Researcher: The target is a STAS domain-containing protein from Propionispora: MSIWSKLDFRQVTITVSGEMFAEHVDMLKHNLLDRLQYGYHRVLLDMNSVREFPVSLIAVLAELRQRFAKHGGELVIDYQNGMIREWDS

The starting nanobody, numbered sequentially, is: QVQLVESGGGLVQAGASLRLSCAASGSISSSDIVAAGWYRQAPGKQRELVAAISWSSPKTNYADSVKGRFTISRDRAKNMVYLQMNSLKPEDTAVYYCNFFYVEGGGLDDSWGQGTQVTVSS

Modeller: All structures and outcomes here are computed predictions, plausible but unverified by measurement.

Researcher: The first step is I53R/L108P. In CDR2, Ile53 grazes target Val55; in CDR3, Leu108 rests against target Ile77 and Tyr79, pairing backbones with Ile77. Is predicted binding stronger or weaker?

Modeller: Far weaker, with no reliable pose. Proline cannot donate a backbone hydrogen bond, which may matter, though Arg53 could contribute.

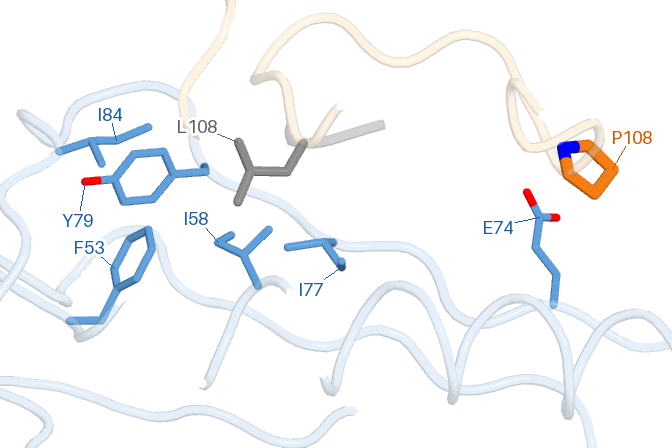
L108P overlaid on the parent's pose near target Ile77 and Tyr79, with the old side chain gray, the new orange and target residues blue. Throughout, dashed lines are the polar contacts of just the one model drawn; a bond that most other predictions lack is treated as absent in the text.

Researcher: G106E/L108D changes Leu108 and nearby Gly106, which pairs backbones with target Tyr79. Does it undermine the parent's predicted binding?

Modeller: Yes, severely; its placement becomes uncertain. Two acids probably suit this largely hydrophobic patch poorly.

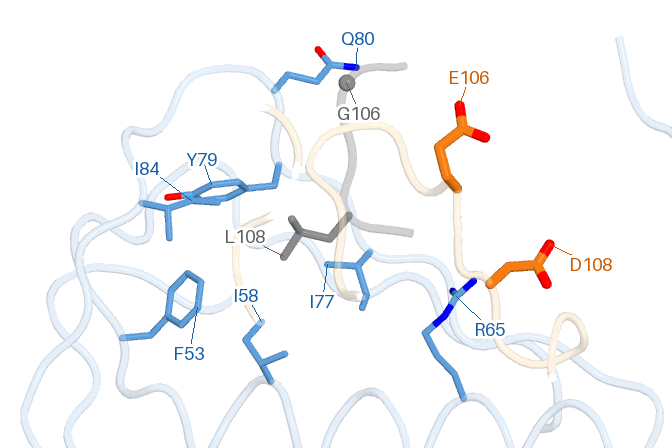
G106E/L108D overlaid on the parent's pose near target Ile77 and Tyr79.

Researcher: S54F replaces a CDR2 serine that brushes target Val55. Does predicted affinity rise or fall?

Modeller: It rises. Phe54 meets target Phe53, Pro54, Val55 and Ile58, apparently covering hydrophobic surface that serine cannot. Binder Tyr39 loses its hydrogen bond to target Ala59's backbone, but this variant becomes the parent.

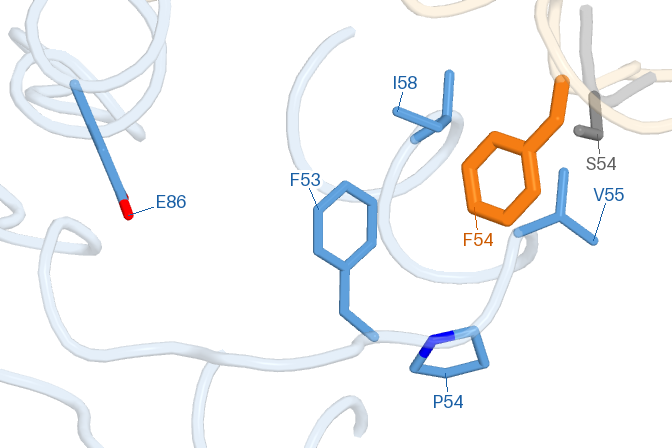
S54F beside target Phe53, Pro54, Val55 and Ile58.

Researcher: Does L108K alone, replacing the leucine against target Ile77 and Tyr79, damage the modelled interface?

Modeller: Yes, badly, leaving no dependable pose. Lysine can still pair backbones, so the likely problem is trading leucine's nonpolar packing for a charge.

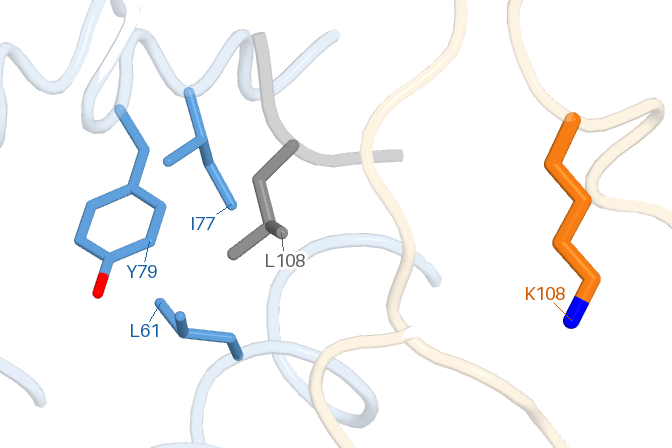
L108K overlaid on the parent's pose near target Leu61, Ile77 and Tyr79.

Researcher: In CDR2, Asn61 touches target Ser56; in CDR3, Phe101 lies against the target helix at Ile58, Leu61, Ala62 and Arg65. Any predicted penalty from N61S/F101Y?

Modeller: A large one, with no settled pose. Serine may lose Asn61's contact, or tyrosine's hydroxyl may fit poorly; this step cannot separate them.

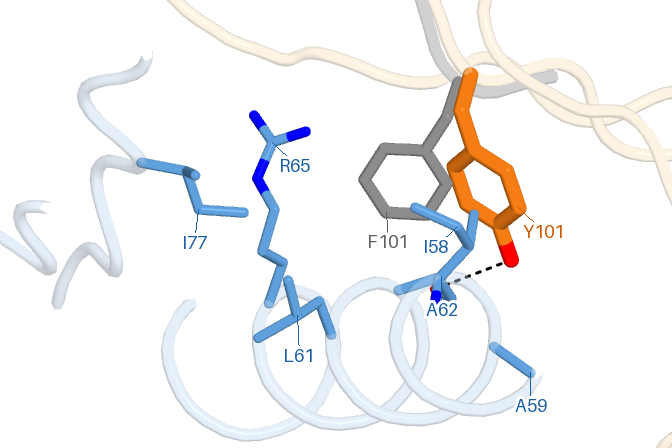
F101Y beside target Ile58, Leu61, Ala62 and Arg65.

Researcher: Gly106 now only skims target Asp78 and Tyr79, while CDR3's Asp110 forms a salt bridge with target Arg65. Should G106V/D110T bind worse than the parent?

Modeller: Yes, the prediction is far worse, and the pose uncertain. Threonine cannot keep the salt bridge, and valine may restrict the loop.

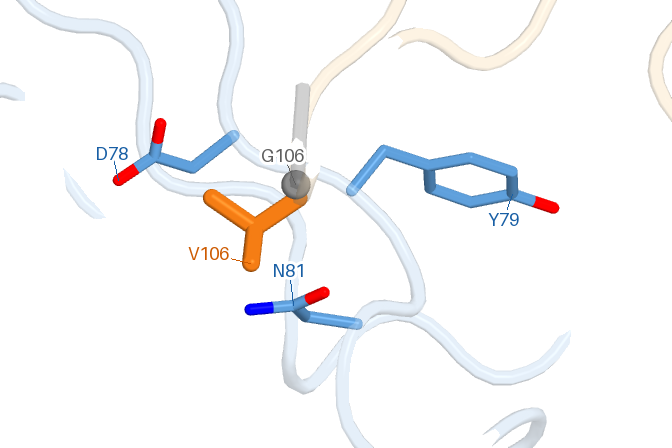
G106V overlaid on the parent's pose near target Asp78 and Tyr79.

Researcher: K59S/V103T replaces CDR2's Lys59, salt-bridged to target Glu52, and CDR3's Val103, which has no consistent contact. Is modelled binding tighter or looser?

Modeller: Tighter, making this the parent. Ser59 touches target Val55 and Thr103 meets target Tyr79. The salt bridge seems dispensable, though neither mutation can be credited alone.

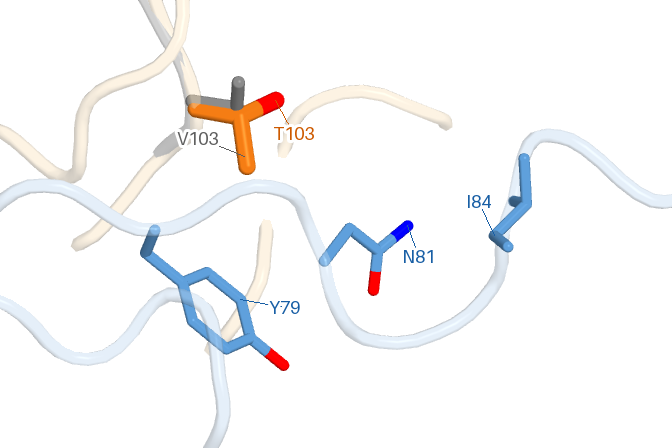
V103T beside target Tyr79, Asn81 and Ile84.

Researcher: F54W/S59R changes Phe54, on the target's Phe53 patch, and Ser59, against target Val55. Does it undercut the parent's predicted binding?

Modeller: Yes, heavily, and no convincing pose emerges. Both replacements are larger and may crowd the surface around target Val55.

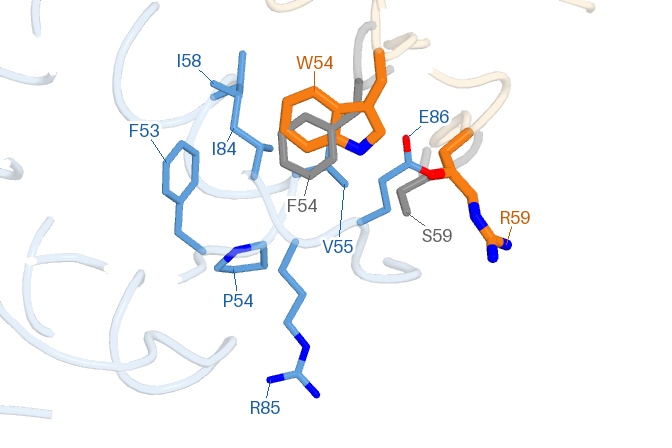
F54W/S59R beside target Phe53, Pro54, Val55 and Ile58.

Researcher: F101L/D110E alters Phe101's helix contact and Asp110's bridge to target Arg65. Is affinity predicted to be gained or lost?

Modeller: Lost by a wide margin, with placement unresolved. Hydrophobicity and charge are preserved, suggesting that shape or reach matters at one or both positions.

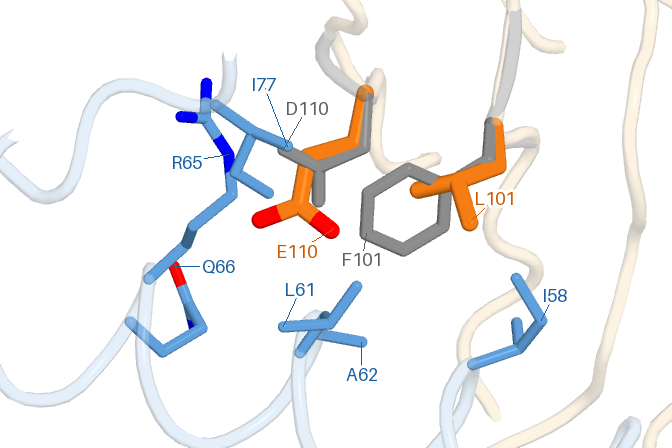
F101L/D110E overlaid on the parent's pose near target Leu61, Ala62 and Arg65.

Researcher: CDR3's Asn99 lightly touches target Ala62, and Asp110 pairs with target Arg65. Does N99R/D110L harm the interface?

Modeller: Predicted binding suffers greatly, without a credible pose. Removing an acid and adding a positive charge near target Arg65 could both hurt.

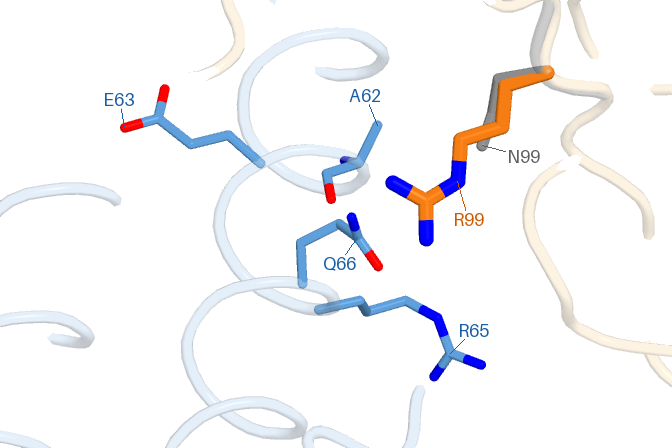
N99R overlaid on the parent's pose near target Ala62 and Arg65.

Researcher: Any computed penalty from N99V/L108Y, changing Asn99 near target Ala62 and Leu108 against target Ile77 and Tyr79?

Modeller: A heavy one, again without a trustworthy pose. Tyrosine may not fit leucine's space, although Val99 could be responsible.

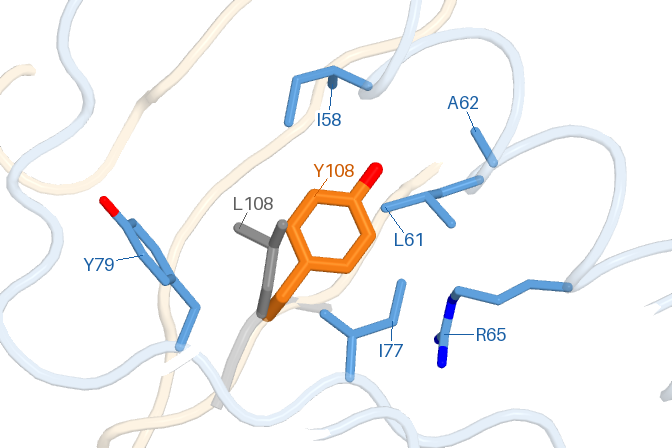
L108Y beside target Leu61, Ile77 and Tyr79.

Researcher: F54W/P58T changes Phe54, against target Phe53, Pro54, Val55 and Ile58, and CDR2's Pro58, which has no lasting contact. Should it bind worse?

Modeller: Yes, far worse in the prediction. Trp54 keeps three contacts but loses target Pro54, Thr58 adds none, and binder Ser59 leaves target Val55. The larger ring or the loss of proline may shift the loop.

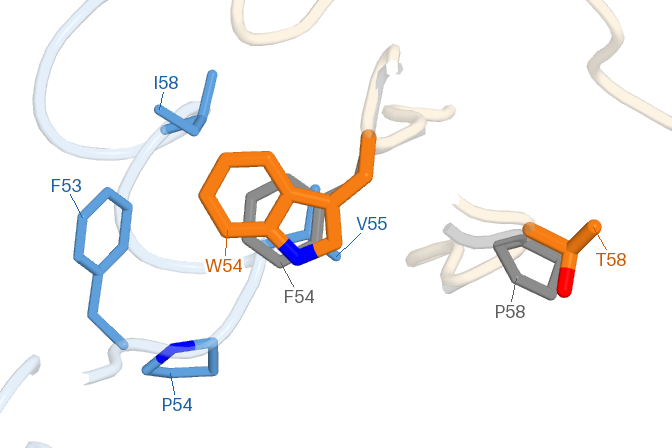
F54W/P58T beside target Phe53, Pro54, Val55 and Ile58.

Researcher: Ile53 grazes target Val55, and CDR3's Gly107 skims target Ile77, Asp78 and Tyr79. Is I53M/G107Y predicted to bind more or less avidly?

Modeller: More avidly, so it becomes the parent. Met53 still only grazes target Val55, while Tyr107 lies against target Val76 and Asp78. That added strand contact is the likelier cause, though it is not isolated.

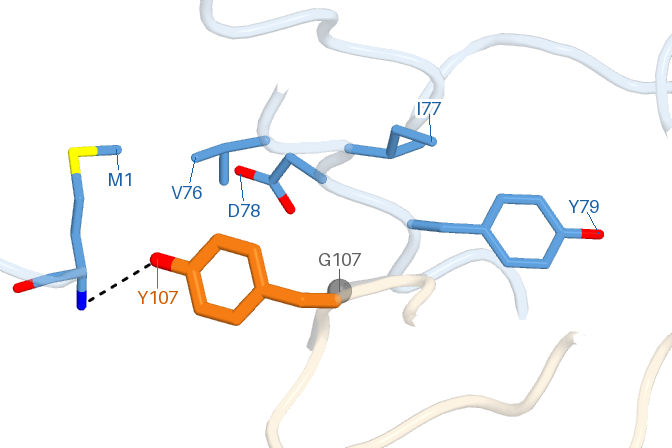
G107Y beside target Val76, Ile77, Asp78 and Tyr79.

Researcher: F101Y/G106R changes Phe101 on the target helix and Gly106, backbone-paired with target Tyr79. Does it undermine predicted binding?

Modeller: Yes, greatly. Yet Tyr101 keeps its packing and hydrogen-bonds to the backbone of target Leu61 and Ala62. Arg106 forms a salt bridge with target Asp78 and pairs backbones with target Tyr79 and Gln80. Binder Gln46 also gains a hydrogen bond to target Arg67, while binder Ser59 leaves target Val55. These contacts, mostly gains, do not explain the drop.

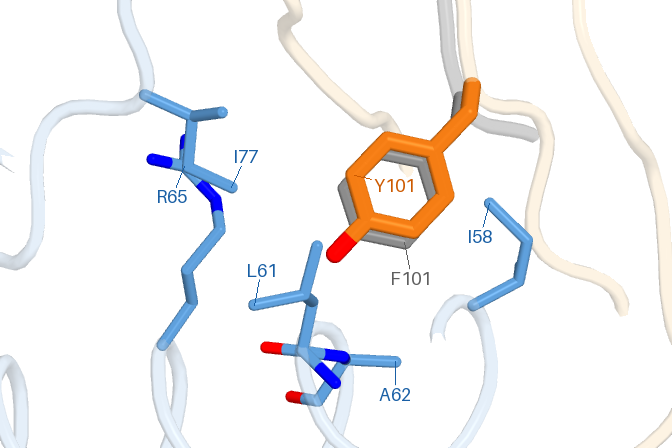
F101Y beside target Ile58, Leu61, Ala62 and Arg65.

Researcher: A35D replaces a CDR1 alanine against target Ile58. Does modelled affinity go up or down?

Modeller: Sharply down, with no reliable pose. Aspartate probably buries an unpaired charge against a hydrophobic side chain.

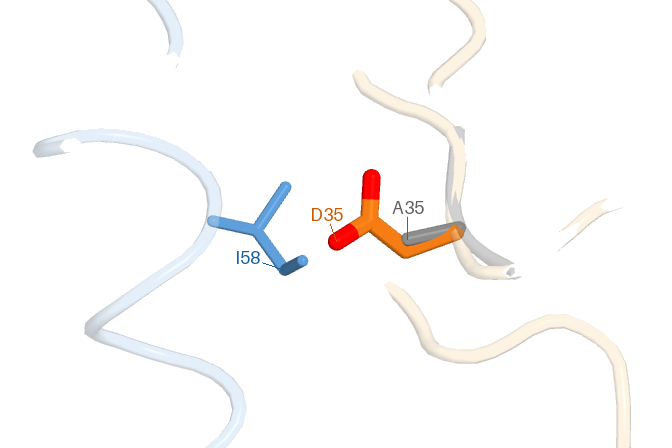
A35D overlaid on the parent's pose near target Ile58.

Researcher: CDR2's Thr60 just brushes target Val55. Does T60L damage the interface?

Modeller: No, predicted binding holds about level, and the parent stays. Leu60 also only brushes target Val55, so it probably adds little packing. Binder Gln46 gains a hydrogen bond to target Arg67 without evident benefit.

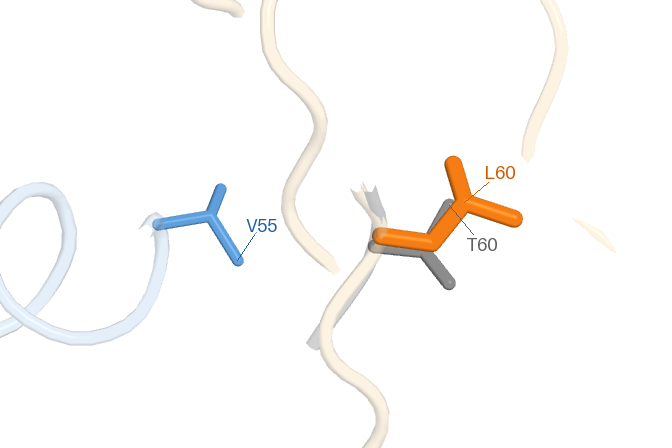
T60L beside target Val55.

Researcher: Which design is best overall?

Modeller: The one carrying I53M/S54F/K59S/V103T/G107Y, predicted to bind far better than the start, with a confidently modelled interface: QVQLVESGGGLVQAGASLRLSCAASGSISSSDIVAAGWYRQAPGKQRELVAAMFWSSPSTNYADSVKGRFTISRDRAKNMVYLQMNSLKPEDTAVYYCNFFYTEGGYLDDSWGQGTQVTVSS

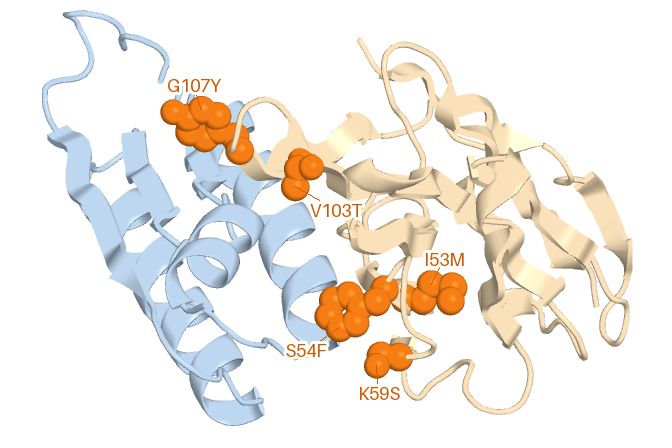
The final complex, target pale blue and binder pale orange, with side chains that differ from the start as orange spheres.

Researcher: What does this target want from a binder?

Modeller: The predictions favor well-fitted hydrophobic side chains: Phe54 on the target's Phe53 patch, small Ala35 against target Ile58, and Phe101 along the helix, supported by framework Tyr39, Leu49 and Trp112. At the target strand and adjoining loop, they favor backbone pairing through Gly106 and Leu108, leucine's nonpolar packing, and probably Tyr107. Binder Asp109 and Asp110 pair with target Arg65, and Ser59 and Asn61 touch target Val55 and Ser56.

The clearest things to avoid are aspartate at binder position 35 and lysine at 108. Tryptophan at 54 and replacements of Phe101, Gly106 or Asp110 also look unfavorable, though each appears only alongside another mutation. Extra polar contacts alone do not guarantee better predicted binding.